Mutating a nanobody against a CARD domain-containing protein

The target is a CARD domain-containing protein from Percomorphaceae.

Target sequence, possibly a single domain: MSIFLCSFIRLQFIGRVSEPVLNKLLDKLLEKHIINDQEMESVRSQQSKADKAQEVIDTVRRKGSIASSLLIATLCEEDPCLFTELNLR

Starting nanobody, numbered sequentially along the chain: DVQLVESGGGSVQAGGSLRLSCAASGRTDDIELEAWFRQAPGKEREFVVAIFPHVGIPSYADSVKGRFTISVDNAKDTVYLQMNSLKPEDTAVYYCAALGDVFGDSSDFDYWGLGTQVTVSS

The two are predicted to dock like this:
Amino acid sequence: MSIFLCSFIRLQFIGRVSEPVLNKLLDKLLEKHIINDQEMESVRSQQSKADKAQEVIDTVRRKGSIASSLLIATLCEEDPCLFTELNLR
Amino acid sequence: DVQLVESGGGSVQAGGSLRLSCAASGRTDDIELEAWFRQAPGKEREFVVAIFPHVGIPSYADSVKGRFTISVDNAKDTVYLQMNSLKPEDTAVYYCAALGDVFGDSSDFDYWGLGTQVTVSS
Repeated sequence: MSIFLCSFIRLQFIGRVSEPVLNKLLDKLLEKHIINDQEMESVRSQQSKADKAQEVIDTVRRKGSIASSLLIATLCEEDPCLFTELNLR
Repeated sequence: DVQLVESGGGSVQAGGSLRLSCAASGRTDDIELEAWFRQAPGKEREFVVAIFPHVGIPSYADSVKGRFTISVDNAKDTVYLQMNSLKPEDTAVYYCAALGDVFGDSSDFDYWGLGTQVTVSS
């Protein structure tokens, strides 16, 4: 049963993204001006991978749906396997 | 606000094909994820397929993989579901759904269509 697909996306990202993918993601978000230097520092100051992933999500969400879609697009380029797993029940 | 309108449902014999459309209107730029669900009488609503419309990456349920194909026309804010090799067990009301914040703490989709009936006879 796949009734919880949308409740998985945040949890899946936080729990499954690797630190190398997260670092590449951050670099691309900064390059595309989706985040600024202050926001990058805020993410990198987090103690754990999970806290960094949460901070990336929350920073991008505050910027609206276009920014969130660009995060999704960038993630798909860097970790296609993670994105395929979002179809899990 | 977003409104979703399904069309293309109908009756076909097993092995036949149908193409469903989900036309979105309103603040469609806010949509981050679109999906098709289906519900047969007396059963729980089940996931069929999802797509991130701005990215174009689909994710299919195992029961439809290889038979159904989702596509997006962003110029028309419309998502299509091509259903091939239909089986009697595909008989259901098919609902289009949309989510405006994929990274939110939502347990369900924000917007739902009224559904379109698909009937596959043996």

All structures and binding effects here come from evaluating computer-generated interfaces, so they are predictions, not measurements.

The first mutant is D30Y+G104K+F109L. In the starting nanobody, Asp30 of CDR1 makes a backbone hydrogen bond to target Ser65. In CDR3, Gly104 grazes target Arg10 and Arg61, and Phe109 rests on target Cys6. The mutant is predicted to bind worse, and the start remains the running best. The model cannot place the mutant reliably, so its contacts are unknown. A lysine beside two arginines may be repelled, though any of the three mutations could be responsible.

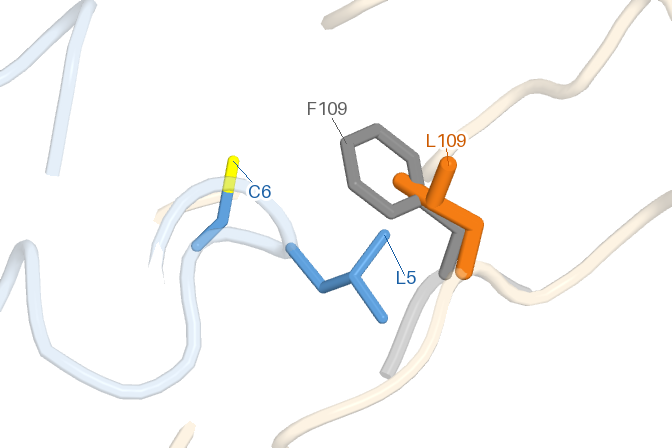
F109L beside target Leu5 and Cys6, with the old side chain gray, the new one orange and target residues blue. The close-ups each come from a single predicted structure, whose polar contacts are dashed; the text counts only contacts that most of the models share.

D29Q+D101S+G104A replaces the binder's Asp101, which forms a salt bridge with target Arg61, along with Asp29, which brushes target Ser65, and the lightly engaged Gly104. The result is a predicted loss, with no dependable pose. Serine cannot supply the charge that pairs with arginine, a plausible cause that this combination does not isolate.

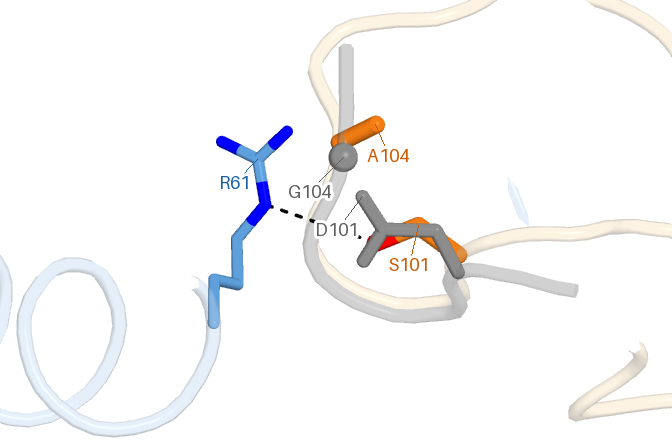
G104A and D101S near target Arg61.

F103V changes one CDR3 residue. Phe103 sits among target Ile9, Ile57, Arg61, Leu71 and Ile72, and makes a backbone hydrogen bond to target Arg10. By the model, this mutant is less likely to bind, and its placement is uncertain. Valine is hydrophobic too, but probably too short to fill this largely nonpolar pocket between helices.

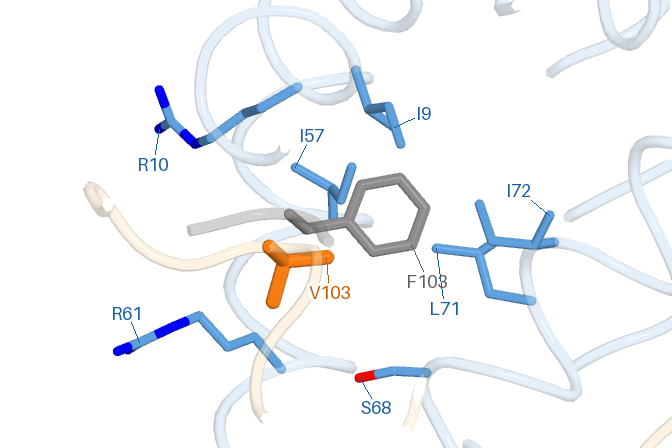
F103V among target Ile9, Ile57, Arg61, Leu71 and Ile72.

In D29E+G100S+V102S, the binder's original Asp29 and Gly100 only skim target Ser65, while Val102 lies against target Ile9. The calculation disfavors the mutant and settles on no pose. Serine may be a poor partner for isoleucine, or losing glycine may restrict how CDR3 bends.

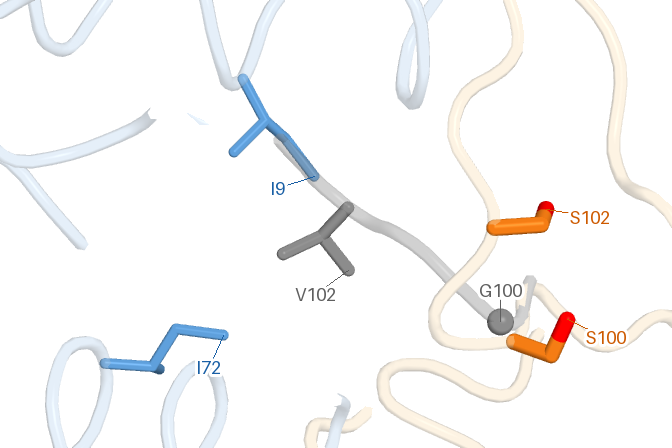
V102S and G100S, laid onto the earlier pose, near target Ile9 and Ile72.

Next is F52G+S107T+F109L. Phe52 of CDR2 lies on target Ile72, Phe83 and Leu86. The binder's Ser107 lightly touches target Ile3, Cys6 and Ser7, and its Phe109 meets target Cys6. Predicted binding is worse, and no reliable complex emerges. Glycine would leave a hydrophobic patch uncovered, a likely cost, although the other mutations may contribute.

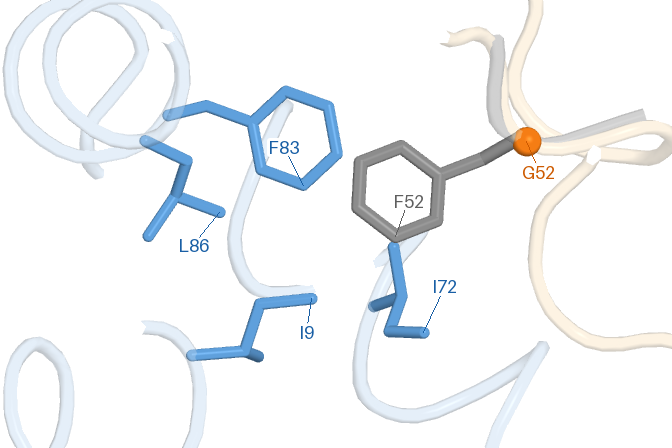
F52G, laid onto the earlier pose, with target Ile9, Ile72, Phe83 and Leu86.

F103Y+G104A+S107P alters the binder's pocket residue Phe103 and two neighbors with marginal contacts, Gly104 by the target arginines and Ser107 near the target's N-terminus. This mutant is disfavored, and the model offers no trustworthy contacts. Burying a tyrosine hydroxyl among nonpolar groups could be costly, but that cannot be separated from the two changes in loop flexibility.

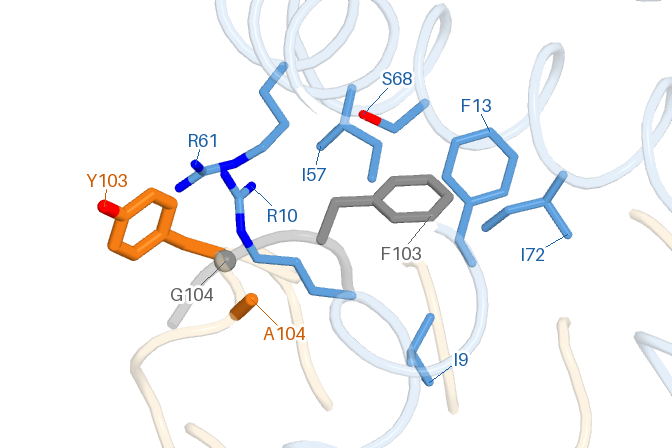
F103Y and G104A, laid onto the earlier pose, with target Ile9, Arg10, Phe13, Ile57 and Arg61.

D30S+F52Y+D108E touches all three CDRs. Beforehand, Asp30 has its backbone bond to target Ser65, Phe52 covers target Ile72, Phe83 and Leu86, and Asp108 just reaches target Cys6. The outcome is a large predicted gain, and all three mutations pass into the running best.

Binder Ser30 keeps the backbone bond, Tyr52 stays on target Ile72 and Phe83, and Glu108 skims target Ser2, Phe4 and Cys6. Elsewhere, binder Phe109 picks up target Phe4, while binder Val102 leaves target Ile9. Tyrosine preserves aromatic packing and adds a polar tip, which may suit the edge of this patch. Still, the contacts do not explain so large a gain, and no one mutation can take the credit.

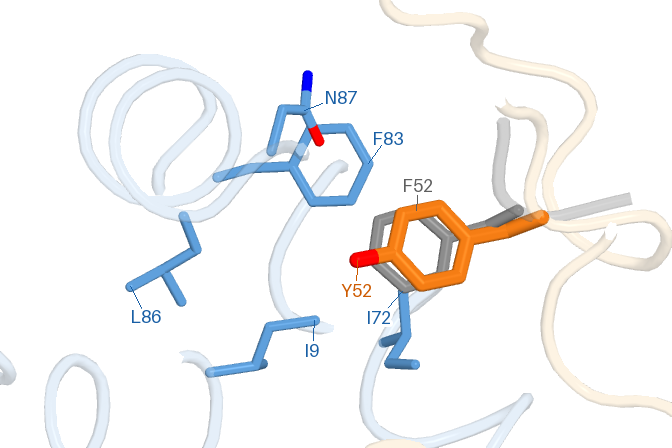
F52Y with target Ile9, Ile72, Phe83, Leu86 and Asn87.

Y52I+D105S+F109Y is built on this new background, where binder Tyr52 contacts target Ile72 and Phe83, Asp105 grazes target Ser7, and Phe109 leans on target Phe4. It is predicted to bind far worse and has no clear pose. A branched isoleucine may be unable to replace the flat ring at 52, though the CDR3 mutations are also suspects.

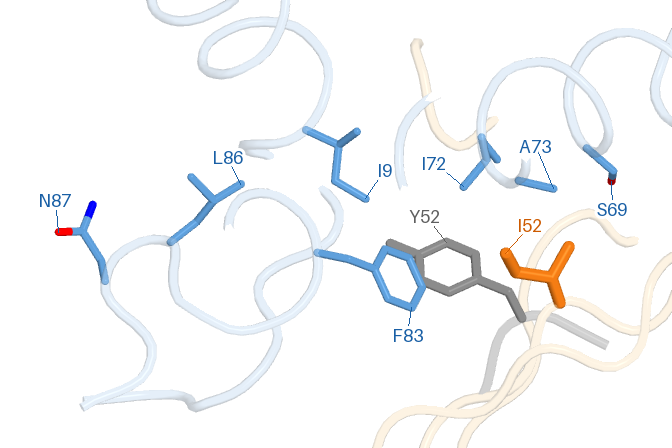
Y52I near target Ile72, Phe83, Leu86 and Asn87.

In L33R+Y52F+S106R, the binder's Leu33 starts with no stable target contact and Tyr52 is on its hydrophobic patch. Ser106 hydrogen-bonds, backbone to backbone, with target Cys6 and Ser7. The calculation strongly disfavors the mutant.

The nanobody shifts on the target. Its Phe52 still meets target Ile72 and Phe83, but Arg33 hardly reaches target Asn87 and Arg106 finds no lasting partner. Binder Phe47, His54 and Phe109 lose target Leu88, Ser69 and Phe4, respectively. The long, charged arginines may disturb the loops, which could break even bonds made by the backbone, and the missing hydroxyl at 52 may also matter.

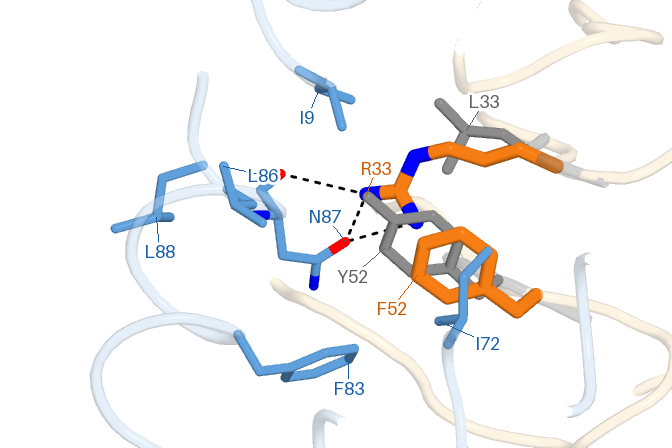
Y52F and L33R with target Ile72, Phe83, Asn87 and Leu88.

Y52F+V55I+I57S lies wholly in CDR2, where Tyr52 covers target Ile72 and Phe83, Val55 meets target Ala73, and Ile57 sits on target Cys76 and Phe83. A large predicted loss follows, without a reliable structure. Serine at 57 would give up nonpolar contact, but the extra bulk at 55 or the change at 52 could be as important.

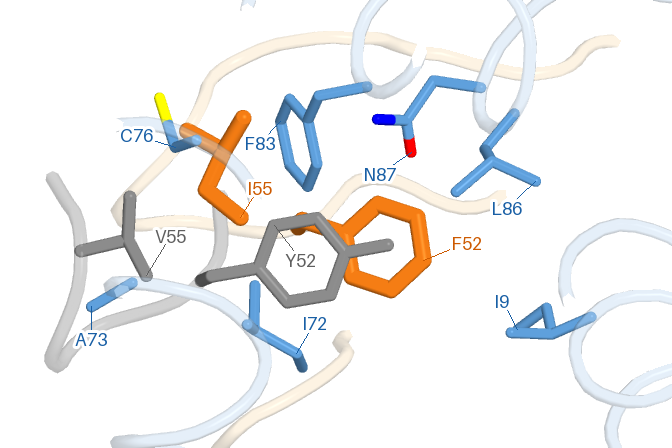
Y52F and V55I near target Ile72, Ala73, Cys76 and Phe83.

Consider E32Q+S106L+F109D. Binder Glu32 lies against target Ser65 and hydrogen-bonds to it, Ser106 pairs with the backbone of target Cys6 and Ser7, and Phe109 contacts target Phe4. The model finds this mutant much less likely to bind and cannot position it with confidence. One possible reason is that a charged aspartate is poorly suited to facing a phenyl ring.

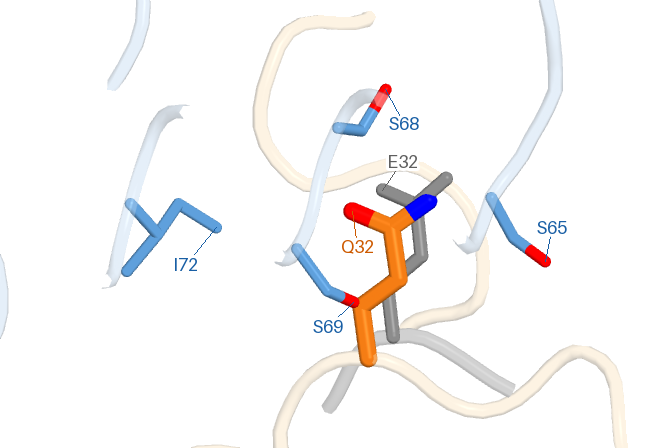
E32Q beside target Ser65, Ser68, Ser69 and Ile72.

F103H exchanges the binder ring now enclosed by target Ile9, Ile57, Arg61, Ser68, Leu71 and Ile72. Predicted binding falls sharply, leaving no dependable pose. Histidine is aromatic but smaller and more polar, so it probably pays a price for leaving water that this pocket does not repay.

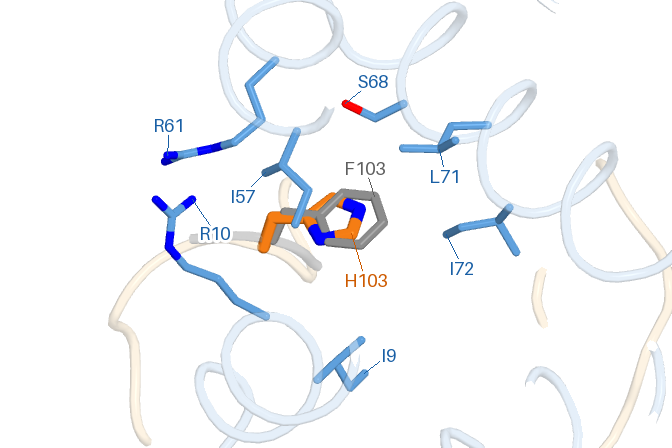
F103H, laid onto the earlier pose, among target Ile9, Ile57, Arg61, Ser68, Leu71 and Ile72.

D29Q+L33I+F103W puts a larger ring at the same pocket position. It also replaces binder Asp29, at the fringe of target Ser65, and Leu33, which has no consistent partner. The mutant is heavily disfavored, and its contacts are unresolved. Tryptophan may be too big, but a triple mutant cannot establish that.

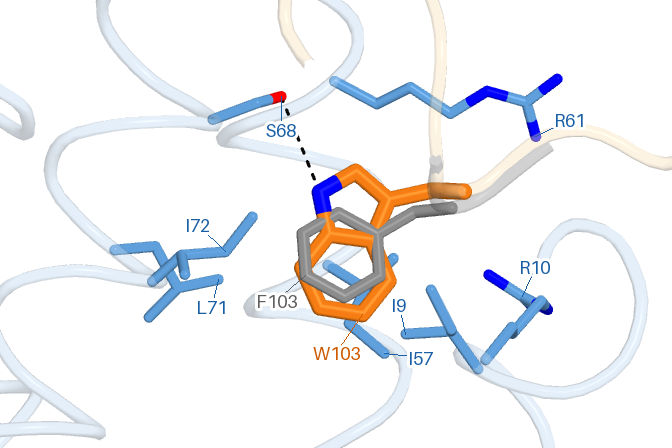
F103W among target Ile9, Ile57, Arg61, Ser68, Leu71 and Ile72.

L33I alone swaps the binder's Leu33, with no persistent target contact, for its isomer. This brings a large predicted loss and no settled pose. Contacts do not explain it; perhaps branching closer to the backbone disturbs the support for the loops. Since L33I suffices for a large loss, the previous result cannot be pinned on tryptophan.

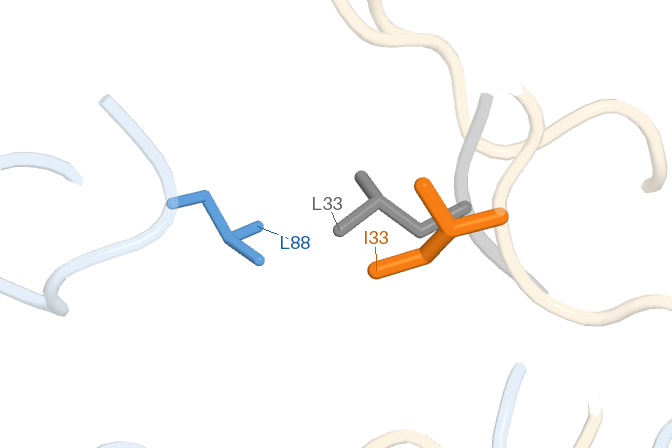
L33I with target Leu88.

A50F enlarges Ala50, a CDR2 residue that does not regularly touch the target. The mutant is predicted to bind worse. The new Phe50 reaches target Leu5 and Asn87, while binder Tyr52 gains target Asn87 and Phe109 gains target Leu5. However, binder Phe47, Ser59 and Val102 lose target Leu88, Asn87 and Ile72, respectively. The ring seems to make its contacts by displacing ones that were worth more.

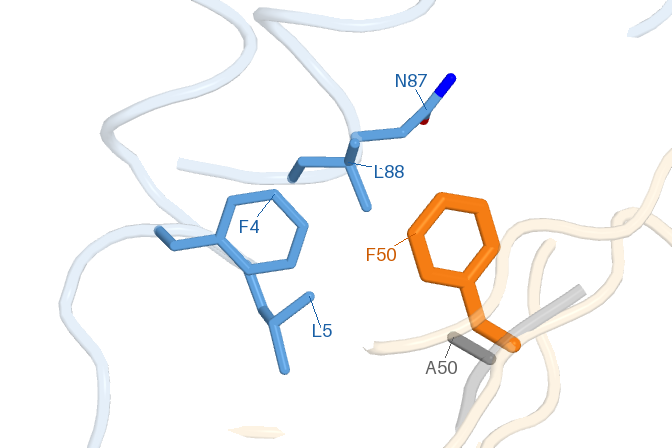
A50F near target Phe4, Leu5, Asn87 and Leu88.

L33I+Y52F+I57F combines the isomer swap at 33 with changes to binder Tyr52 and Ile57, which together cover target Ile72, Cys76 and Phe83. By the model, binding is far less likely, and no convincing pose appears. L33I could account for this by itself, so we learn little about phenylalanine at 57.

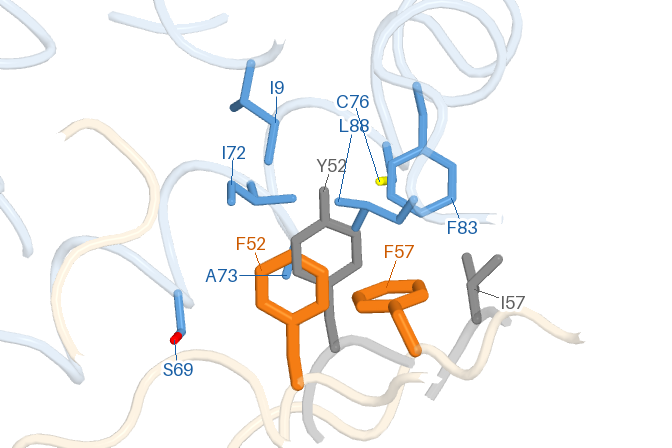
Y52F and I57F near target Ile72, Ala73, Cys76 and Phe83.

S107P replaces a CDR3 serine that, in the running best, only brushes target Ser2, Phe4, Leu5 and Cys6. The calculation strongly favors it, and it joins D30S+F52Y+D108E in the running best.

Pro107 settles against target Phe4, which binder Phe109 releases. Binder Glu108 gains target Ile3, Tyr52 gains target Asn87, and His54 gains target Ser65. Proline probably offers a nonpolar face to the aromatic ring while stiffening the loop in a useful shape. The same mutation was part of the disfavored F103Y+G104A+S107P, so companions or background can hide a benefit.

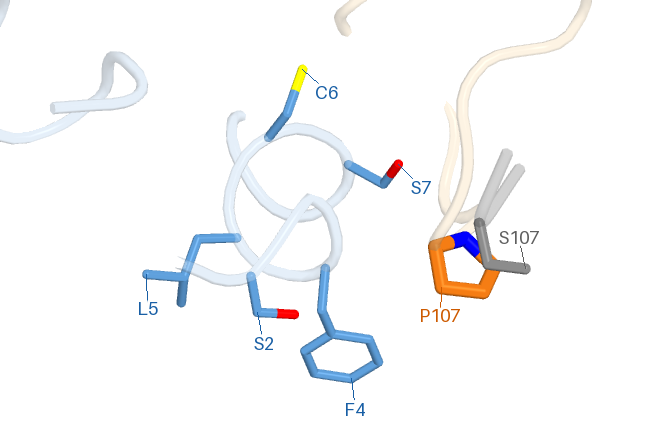
S107P beside target Ser2, Phe4, Leu5, Cys6 and Ser7.

Y52F, on its own, removes just a hydroxyl. Binder Tyr52 now lies against target Ile72, Phe83 and Asn87 and hydrogen-bonds to that asparagine. The mutant is predicted to bind much worse and cannot be placed reliably. This isolates the hydroxyl as important in this background, probably through its bond to target Asn87.

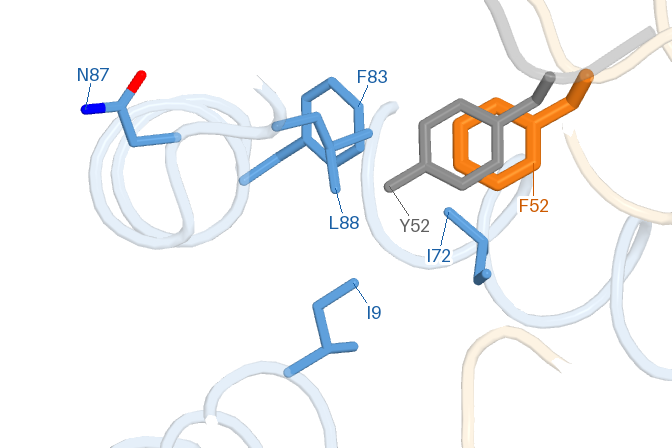
Y52F with target Ile9, Ile72, Phe83, Asn87 and Leu88.

F103I substitutes an aliphatic side chain for binder Phe103, surrounded here by target Ile9, Arg10, Ile57, Arg61, Ser68, Leu71 and Ile72. The predicted loss is large, and the pose is undetermined. As with valine, hydrophobicity seems insufficient without the reach and flat shape of the ring.

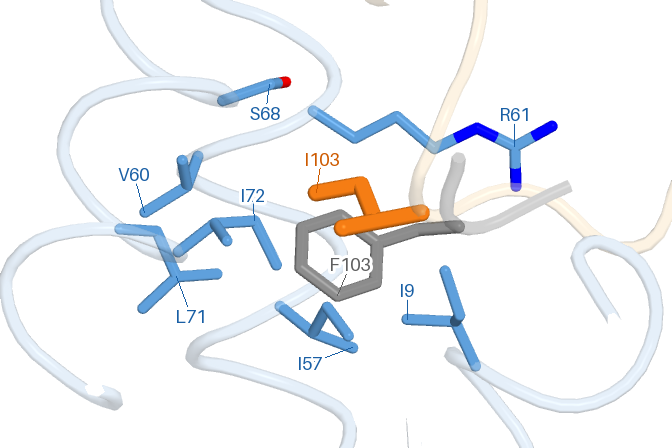
F103I among target Ile9, Ile57, Val60, Arg61, Leu71 and Ile72.

The best design overall is D30S+F52Y+S107P+D108E. It is predicted to bind far better than the start, and its interface is modelled with confidence.

Its sequence is: DVQLVESGGGSVQAGGSLRLSCAASGRTDSIELEAWFRQAPGKEREFVVAIYPHVGIPSYADSVKGRFTISVDNAKDTVYLQMNSLKPEDTAVYYCAALGDVFGDSPEFDYWGLGTQVTVSS

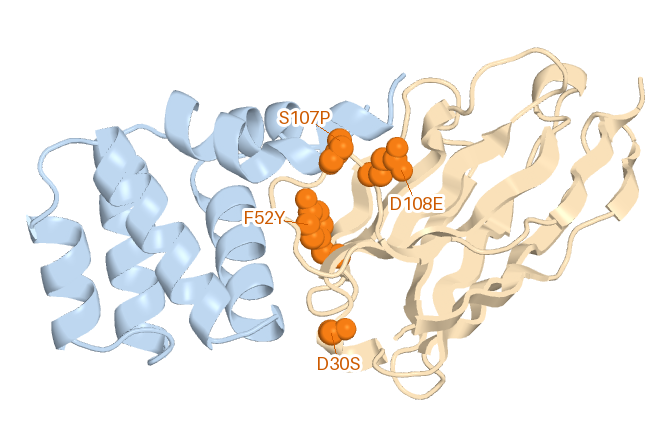
The whole final complex, with the target pale blue, the binder pale orange and side chains that differ from the start as orange spheres.

Against this target, the predictions favor a binder with two aromatic anchors. Phe103 fills the pocket around target Ile9, Ile57, Leu71 and Ile72. Tyr52 covers target Ile72 and Phe83 while hydrogen-bonding to target Asn87, and the binder's nonpolar Val55 and Ile57 extend that patch over target Ala73 and Cys76. Proline is favored at binder position 107, against target Phe4.

Other positions appear to support these, though none was tested alone. The binder's acidic Asp101 pairs with target Arg61, Ser30 and Glu32 hydrogen-bond to target Ser65, and the hydrophobic Phe109 meets target Cys6 and Leu88. Binder Glu108 joins the framework rings Phe37 and Trp112 around target Ile3, while binder Phe47 and Ser59 engage the target's C-terminal tail.

The predictions argue against smaller or more polar residues at binder position 103, removing the hydroxyl at 52, a bulky ring at 50, and isoleucine at 33. Positive charges at 104 and 106 and serines at 57, 101 and 102 appear only in disfavored combinations, so they carry a weaker warning. What the calculation seems to reward is well-fitted rings on the target's hydrophobic patches, polar partners at their edges, and loops that hold both in place.